# Binder changes against virulence-associated protein A' of *Dichelobacter nodosus*

The target is virulence-associated protein A' from *Dichelobacter nodosus*, and the binder is a 70-residue minibinder.

Target sequence: MAPQRMKNPPHPGLLIKSDLDGLGINITEAAKALDVTRAALSEIINGKRGISAKMAWKLSKAFTNSDPEFWLALQAKYDLSQVGEQCADKVRVLWQPSSLDNEGIEVNSSENKVK

Starting design, the first parent: SEEEEYEEFKEDAREARKLVKEREGIDVSEEDFEEVASYTFEIFRESGSGYDYVALTYKFLLIMLEQSKR

Predicted complex (target, then binder):
């Protein structure tokens, strides 16, 4: 069974908060360790600001069991959950696969043309 | 295979569900567990995998429960 999309993925700041609580590190100490302002870290933890690529690198350094891609993936899933698919209601399809993809052959996209 | 990897992941992640019941007294439904497990698996697959995924699943289960309680 294919994995299902989580309807309300958490803001990545909630995981940061959980990790800091587990370590007994307050926001002021964490901000210093991360080389960010307390305000910036607070906004991320409270879901008011997303994780930038720069912040993802800093988090991966501070939490060595993570990499920048981990934090960015959490942010991407959160961002998608905050925007409904209706944002694309006026977008026209520019390309779609032909019936050739029904065989599941992995080839260059230029070879999937129907004719 | 990805499906085989997911099933192995999910079986190991059930330990997190047991921990939620033991520590919080909440019996997470199979449906809610699978939602969180699939989310955690996709994150794990999209990034470097140094995180303890049982612990990560546990944290996301708690976060989900907190969000649903309001």
């Amino acid at each position: 069974m294919a994995p299902q999309r989580m309807k309300n993925p958490p803001h990545p700041g909630l995981l940061i908060k959980s990790d800091l609580d587990g370590l007994g590190i307050n926001i002021t100490e964490a901000a210093k360790a991360l080389d960010v302002t307390r305000a910036a870290l607070s906004e991320i933890i409270n879901g008011k600001r997303g994780i930038s690529a720069k912040m993802a690198w800093k988090l991966s350094k501070a939490f060595t069991n993570s990499d920048p891609e981990f934090w960015l993936a959490l942010q991407a899933k959160y961002d998608l959950s905050q925007v409904g698919e209706q944002c694309a209601d006026k977008v026209r399809v520019l390309w779609q696969p032909s019936s050739l993809d029904n065989e599941g052959i992995e080839v260059n996209s230029s070879e999937n043309k129907v004719k | 295979s990805e499906e085989e990897e997911y099933e192995e992941f999910k079986e190991d992640a059930r330990e997190a569900r047991k921990l939620v019941k033991e520590r919080e007294g909440i019996d997470v439904s199979e449906e809610d567990f699978e939602e969180v497990a699939s989310y955690t698996f996709e994150i794990f697959r999209e990034s470097g995998s140094g995180y303890d995924y049982v612990a990560l699943t546990y944290k996301f289960l708690l976060i989900m429960l907190e969000q649903s309680k309001r």

Structures and outcomes alike are computed: a structure prediction model's judgement of the interface, not a laboratory measurement, decides whether each change counts as better or worse.

## Trial 1: tyrosine 39 to histidine

Tyr39 sits on the binder's second helix. In the parent it lies against the target's Met6, Pro9, Pro10, Leu74 and Lys77. The trial makes one change, tyrosine 39 to histidine.

The change is expected to reduce affinity, so the parent stays as it was. His39 keeps only Met6 and Lys77, while Tyr6 on the first helix picks up the target's Ala2. Histidine is smaller and more polar than tyrosine, which probably leaves the prolines and Leu74 less well covered.

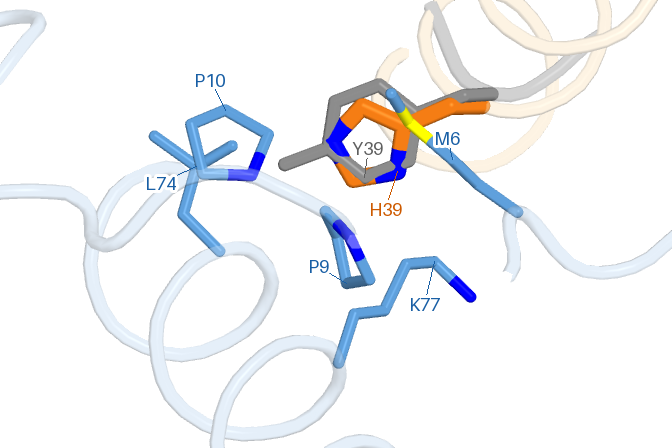
Close-up of tyrosine 39 to histidine, with the old side chain gray, the new one orange, and the target's Met6, Pro9, Pro10, Leu74 and Lys77 blue. In every panel, a dashed line is a polar contact in that particular model; the description keeps to bonds found in a majority of the models.

## Trial 2: phenylalanine 41 to glutamine, leucine 56 to tryptophan

Phe41, on the second helix, rests on the target's Pro3. Leu56, on the third helix, touches the target's Leu15 and Phe70. Here phenylalanine 41 becomes glutamine and leucine 56 becomes tryptophan.

Together the two changes are expected to reduce affinity, and neither is kept. Trp56 still reaches Leu15 and Phe70, but Gln41 has no lasting contact with the target. Elsewhere, Ile43 and Glu46 both lose the target's Lys77, the latter a salt bridge, and Tyr51 loses its hydrogen bond to Asp19. Polar glutamine is probably a weaker partner for Pro3 than an aromatic ring, though the trial cannot separate the two changes.

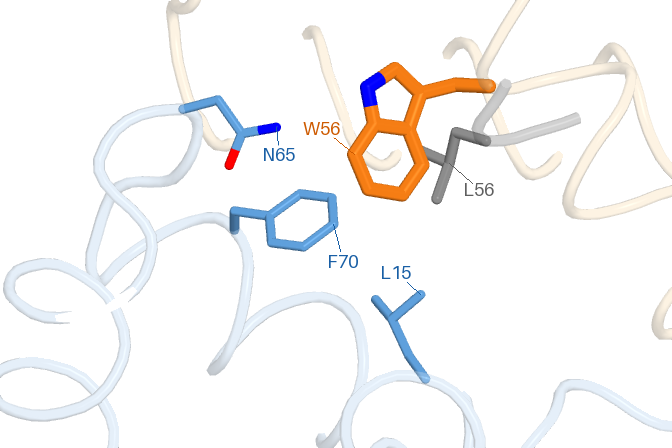
Close-up of leucine 56 to tryptophan, with the target's Leu15, Asn65 and Phe70.

## Trial 3: tyrosine 39 to glutamate, leucine 56 to tyrosine, phenylalanine 60 to methionine

Tyr39 and Leu56 have the contacts already described. Phe60, on the third helix, lies against the target's Pro10. The three changes are tyrosine 39 to glutamate, leucine 56 to tyrosine and phenylalanine 60 to methionine.

A large loss is predicted: the set is expected to reduce affinity sharply, and the parent is unchanged. The model no longer places the binder reliably, so no new contacts can be read. A negative charge at position 39 probably sits badly among the target's mostly nonpolar residues there, but the share of each change is unknown.

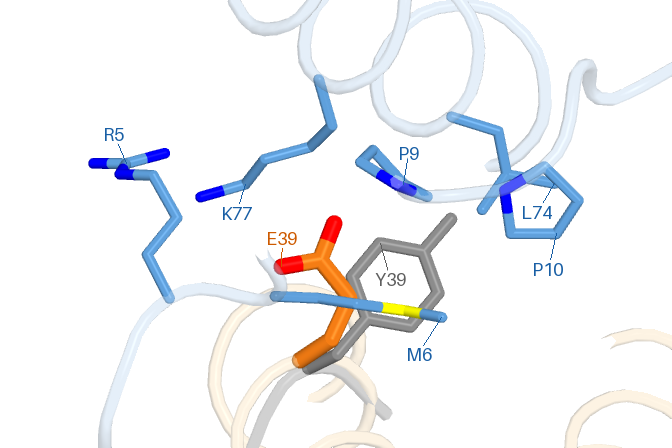
Close-up of tyrosine 39 to glutamate, with the target's Arg5, Met6, Pro9, Pro10, Leu74 and Lys77.

## Trial 4: glutamate 46 to leucine, phenylalanine 60 to arginine

Glu46, on the second helix, forms a salt bridge with the target's Lys77, and Phe60 covers Pro10. Glutamate 46 is changed to leucine and phenylalanine 60 to arginine.

The pair is expected to reduce affinity by a wide margin and is not carried forward. Again the predicted placement is too uncertain to show what the new side chains do. Leucine has no charge with which to pair with Lys77, and arginine puts a charge where a nonpolar ring had been; either could contribute.

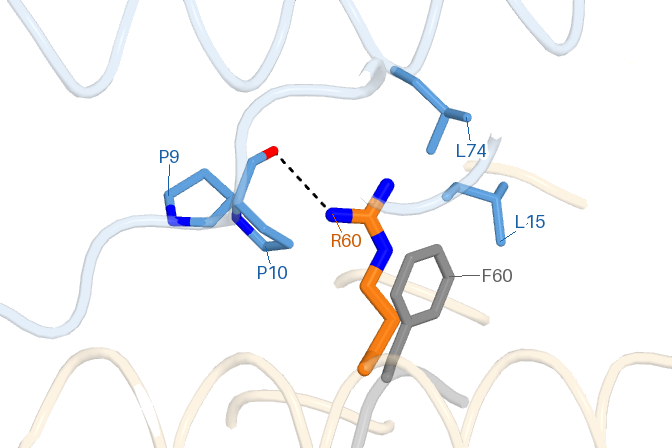
Close-up of phenylalanine 60 to arginine, with the target's Pro9, Pro10, Leu15 and Leu74.

## Trial 5: tyrosine 51 to glutamine

Tyr51 lies in the loop between the second and third helices. It hydrogen-bonds to the target's Asp19, shares a backbone-to-backbone hydrogen bond with Asn65, and touches Asn65, Ser66 and Phe70. The only change is tyrosine 51 to glutamine.

This change is expected to enhance affinity, and Gln51 is carried into the new parent. The backbone bond to Asn65 remains, as do the contacts with Asn65 and Phe70, while those with Asp19 and Ser66 disappear. The contacts alone do not explain the gain.

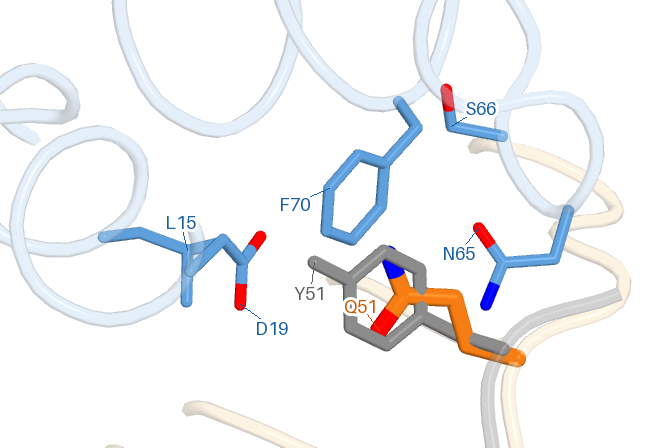
Close-up of tyrosine 51 to glutamine, with the target's Leu15, Asp19, Asn65, Ser66 and Phe70.

## Trial 6: glutamine 67 to serine

Gln67, near the end of the third helix, touches the target's Leu14. It is changed to serine.

Affinity is expected to stay about the same, and the parent keeps Gln67. The shorter Ser67 makes no lasting contact, and Tyr39 loses its contact with Leu74. The reach to Leu14 from this position probably adds little.

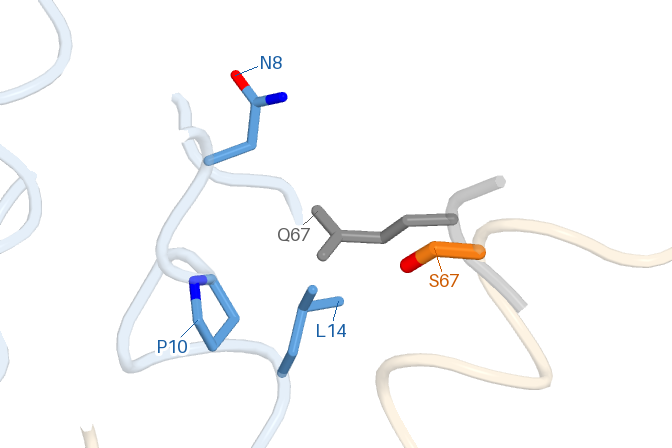
Close-up of glutamine 67 to serine, with the target's Asn8, Pro10 and Leu14.

## Trial 7: isoleucine 43 to asparagine, serine 47 to isoleucine

Both positions are on the second helix. Ile43 lies against the target's Phe70, Ala73, Leu74 and Lys77, and Ser47 against Glu69 and Phe70. Isoleucine 43 becomes asparagine, and serine 47 becomes isoleucine.

The computed effect is severe. Together these changes are expected to reduce affinity greatly, and both are dropped. No dependable arrangement of the interface emerges, so the new contacts stay unknown. Asparagine is likely too polar for the nonpolar surface Ile43 covers, although the part played by Ile47 cannot be isolated.

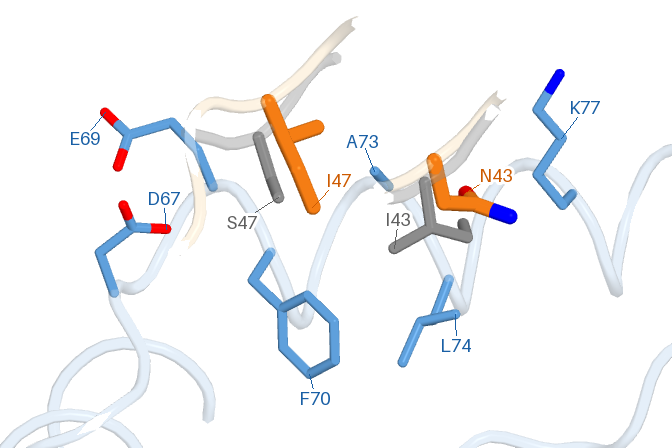
Close-up of isoleucine 43 to asparagine and serine 47 to isoleucine, with the target's Asp67, Glu69, Phe70, Ala73, Leu74 and Lys77.

## Trial 8: glutamate 35 to tyrosine, phenylalanine 41 to glutamate, glutamine 67 to lysine

Glu35, on the second helix, touches the target's Met6, and its side chain hydrogen-bonds to the backbone of Lys7. Phe41 rests on Pro3 and Gln67 on Leu14. The changes are glutamate 35 to tyrosine, phenylalanine 41 to glutamate and glutamine 67 to lysine.

As a set they are expected to reduce affinity, and the parent does not change. Tyr35 touches Met6 and Lys7 and hydrogen-bonds to the backbone of Lys7 and Asn8. Lys67 keeps Leu14, and Phe60 gains Leu15. Glu41, however, has no lasting contact, Tyr6 and Ser38 both come away from Pro3, and Ser38 loses its hydrogen bond to the backbone of Gln4. Charged glutamate is probably a poor replacement for phenylalanine beside Pro3, but the changes came together.

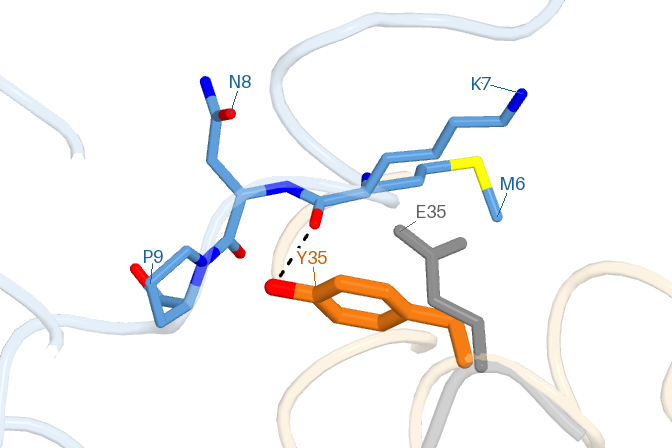
Close-up of glutamate 35 to tyrosine, with the target's Met6, Lys7, Asn8 and Pro9.

## Trial 9: tyrosine 6 to arginine, leucine 56 to phenylalanine, glutamine 67 to arginine

In the current parent, Tyr6 on the first helix touches the target's Pro3, Leu56 touches Phe70, and Gln67 touches Leu14. Tyrosine 6 is changed to arginine, leucine 56 to phenylalanine and glutamine 67 to arginine.

The combination is expected to reduce affinity, so none of it is retained. Arg67 gains hydrogen bonds to both the side chain and the backbone of Asn8 and touches Pro10 and Leu14. Phe56 keeps Phe70, and Phe60 gains Leu15. Against this, Arg6 finds no steady partner, Ser38 loses Pro3 and its bond to the Gln4 backbone, and Tyr39 loses Pro10. Losing an aromatic ring near Pro3 may outweigh the new polar contacts, an inference the combined trial cannot confirm.

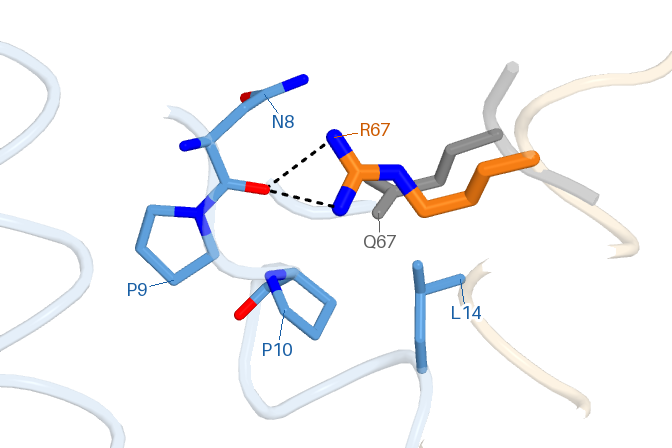
Close-up of glutamine 67 to arginine, with the target's Asn8, Pro9, Pro10 and Leu14.

## Trial 10: tyrosine 39 to alanine, serine 49 to alanine

Tyr39 again covers the target's Met6, Pro9, Pro10, Leu74 and Lys77. Ser49, in the loop after the second helix, touches Phe70. Both residues become alanine.

The two changes are expected to reduce affinity drastically, and the parent stands. The binder's position is no longer predicted with confidence, so its contacts cannot be compared. Alanine is far smaller than tyrosine and probably leaves much of that surface uncovered, while the effect of Ala49 remains unseparated.

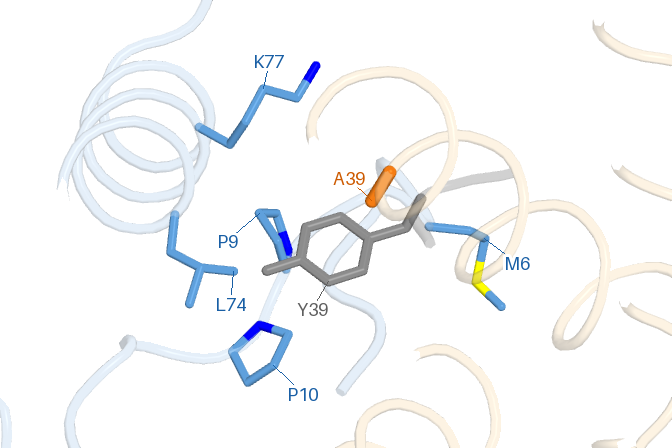
Close-up of tyrosine 39 to alanine, with the target's Met6, Pro9, Pro10, Leu74 and Lys77.

## Trial 11: isoleucine 43 to methionine

Ile43 touches the target's Phe70, Ala73, Leu74 and Lys77. This time it alone is changed, to methionine.

Even this nonpolar exchange is expected to reduce affinity, and Ile43 stays. Met43 holds on to Ala73, Leu74 and Lys77 but loses Phe70, and Glu46 loses its salt bridge with Lys77. Methionine's longer, more flexible side chain probably fits this site less well.

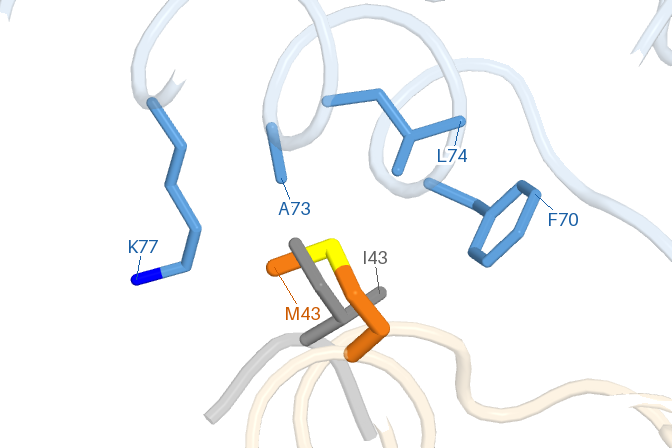
Close-up of isoleucine 43 to methionine, with the target's Phe70, Ala73, Leu74 and Lys77.

## Trial 12: tyrosine 6 to phenylalanine, glutamate 42 to leucine

Tyr6 touches the target's Pro3. Glu42, on the second helix, forms a salt bridge with Lys77. Tyrosine 6 is changed to phenylalanine and glutamate 42 to leucine.

Together they are expected to enhance affinity, and both Phe6 and Leu42 enter the new parent. Phe6 touches Ala2 as well as Pro3, and Leu42 gives up the salt bridge but meets Pro3. The backbones of Gly48 and Ser49 gain hydrogen bonds to Asp67, and Phe60 gains Leu15. More nonpolar contact around Pro3 may account for the improvement, with the credit undivided between the two.

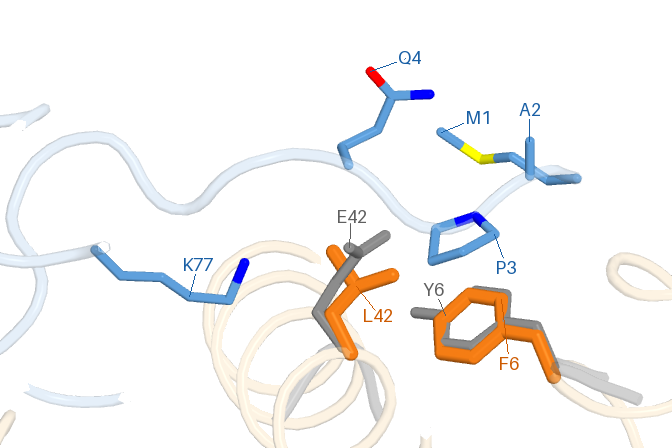
Close-up of tyrosine 6 to phenylalanine and glutamate 42 to leucine, with the target's Met1, Ala2, Pro3, Gln4 and Lys77.

## Trial 13: glutamate 35 to lysine

Glu35 touches the target's Met6, and its side chain hydrogen-bonds to the backbone of Lys7. It is changed to lysine, reversing the charge.

No real shift in affinity is expected, and the parent retains Glu35. Lys35 has only a marginal contact with Met6, and the hydrogen bond is gone. Those losses would suggest a penalty, so the contacts do not explain why the result holds level.

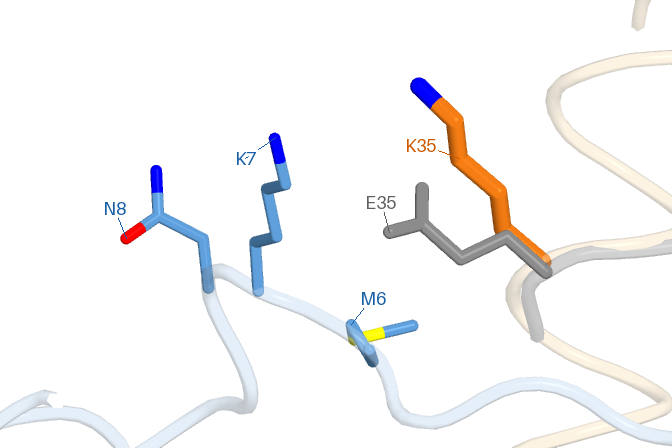
Close-up of glutamate 35 to lysine, with the target's Met6, Lys7 and Asn8.

## Trial 14: glutamate 35 to tyrosine

The same position, with the same contacts to Met6 and Lys7, now changes to tyrosine on its own.

Tyrosine is expected to reduce affinity here, and Glu35 remains. Tyr35 preserves both the Met6 contact and the hydrogen bond to the Lys7 backbone, and Met64 on the third helix gains Met6 and Pro10. Meanwhile, the Gly48 and Ser49 backbones lose their bonds to Asp67, and Phe60 loses Leu15. The local contacts do not account for the drop; the losses elsewhere may.

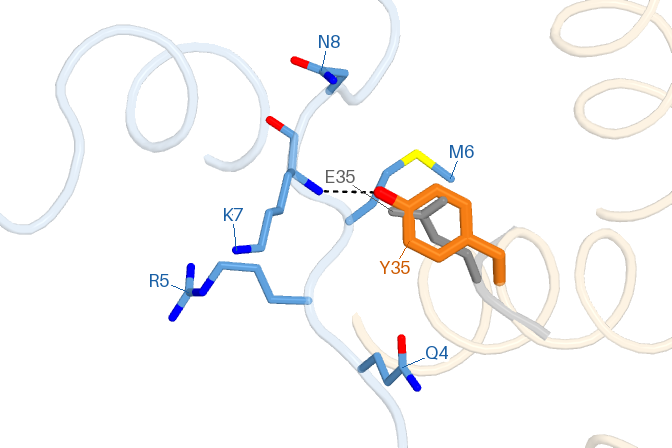
Close-up of glutamate 35 to tyrosine, with the target's Gln4, Arg5, Met6, Lys7 and Asn8.

## Trial 15: phenylalanine 6 to methionine

Phe6 touches the target's Ala2 and Pro3. The single change is phenylalanine 6 to methionine.

It is expected to reduce affinity, so Phe6 is kept. Met6 of the binder has no lasting target contact. Nearby, Glu2 and Ser38 lose Pro3, and Glu3 loses Ala2. Methionine is nonpolar but not aromatic, which suggests that a ring suits this spot better.

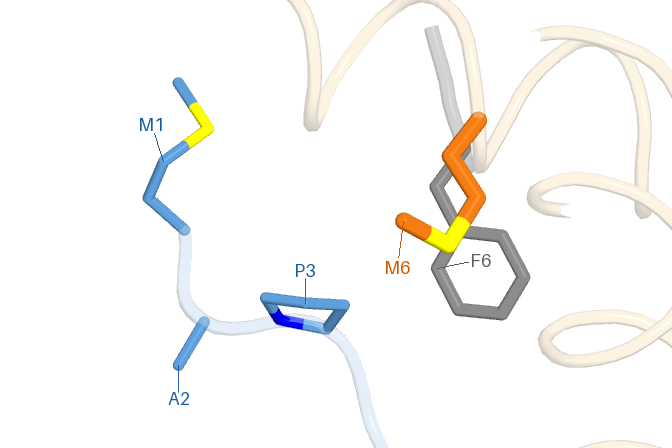
Close-up of phenylalanine 6 to methionine, with the target's Met1, Ala2 and Pro3.

## Trial 16: glutamate 2 to isoleucine, phenylalanine 44 to leucine, phenylalanine 60 to isoleucine

Glu2, on the first helix, touches the target's Pro3. Phe44, on the second, has no steady contact, and Phe60, on the third, touches Pro10, Leu15 and Leu74. Glutamate 2 becomes isoleucine, phenylalanine 44 leucine and phenylalanine 60 isoleucine.

The three are expected to enhance affinity and are all carried forward. Ile2 keeps Pro3, Leu44 gains Phe70, and Ile60 keeps only Pro10. The loop loses the Gly48 and Ser49 backbone bonds to Asp67 and the Ser49 side chain's bond to the Asn65 backbone. The new Phe70 contact may help, but the contacts do not clearly explain the gain, and no single change can claim it.

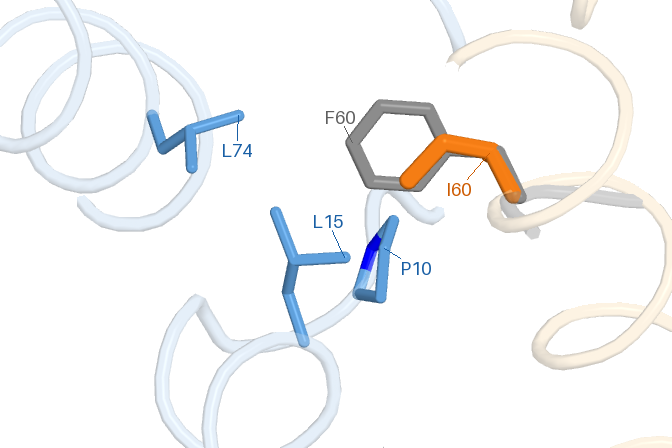
Close-up of phenylalanine 60 to isoleucine, with the target's Pro10, Leu15 and Leu74.

## The best design

The design from trial 16 is the overall best, and its predicted affinity is far better than the starting design's. It carries Ile2, Phe6, Leu42, Leu44, Gln51 and Ile60.

Final sequence: SIEEEFEEFKEDAREARKLVKEREGIDVSEEDFEEVASYTFLILRESGSGQDYVALTYKILLIMLEQSKR

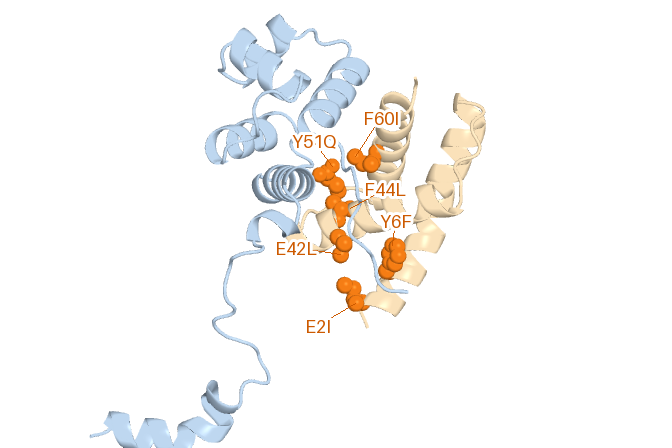
The whole final complex, with the target pale blue, the binder pale orange, and the side chains that differ from the start shown as orange spheres.

## What this target wants from a binder

The predictions favor a largely nonpolar second helix with a few well-placed polar groups. Tyr39 is central: it spans Met6, Pro9, Pro10, Leu74 and Lys77, and histidine alone is predicted to be worse. Glutamate and alanine also fare badly there, though only in combinations. Ile43 should stay a compact nonpolar residue against Phe70, Ala73, Leu74 and Lys77, since even methionine is predicted to cost affinity.

Around the target's Ala2 and Pro3, an aromatic residue at position 6 is favored, with phenylalanine preferred to methionine. Leu42 and Ile2 belong to improved combinations, so their separate worth is unproven. Phe41 is best left alone, as both trials that made it polar or charged did worse, though always alongside other changes.

Among polar positions, Glu46 pairs with Lys77 and is worth keeping, with the caution that its replacement was tried only with another change. Lys59 pairs with Asp19 in the final model but was never varied. Position 35 tolerates lysine but not tyrosine. In the loop, glutamine is favored over tyrosine at position 51.

On the third helix, Ile60 against Pro10 is part of the best design, while arginine there appeared in a sharply worse pair. Leu56 is a sensible choice against Phe70, since none of the combinations replacing it improved the design. Position 67 appears forgiving, with serine about as good as glutamine. Above all, the predictions advise against putting charge or polarity into the nonpolar contacts, and against judging a change by its number of contacts alone.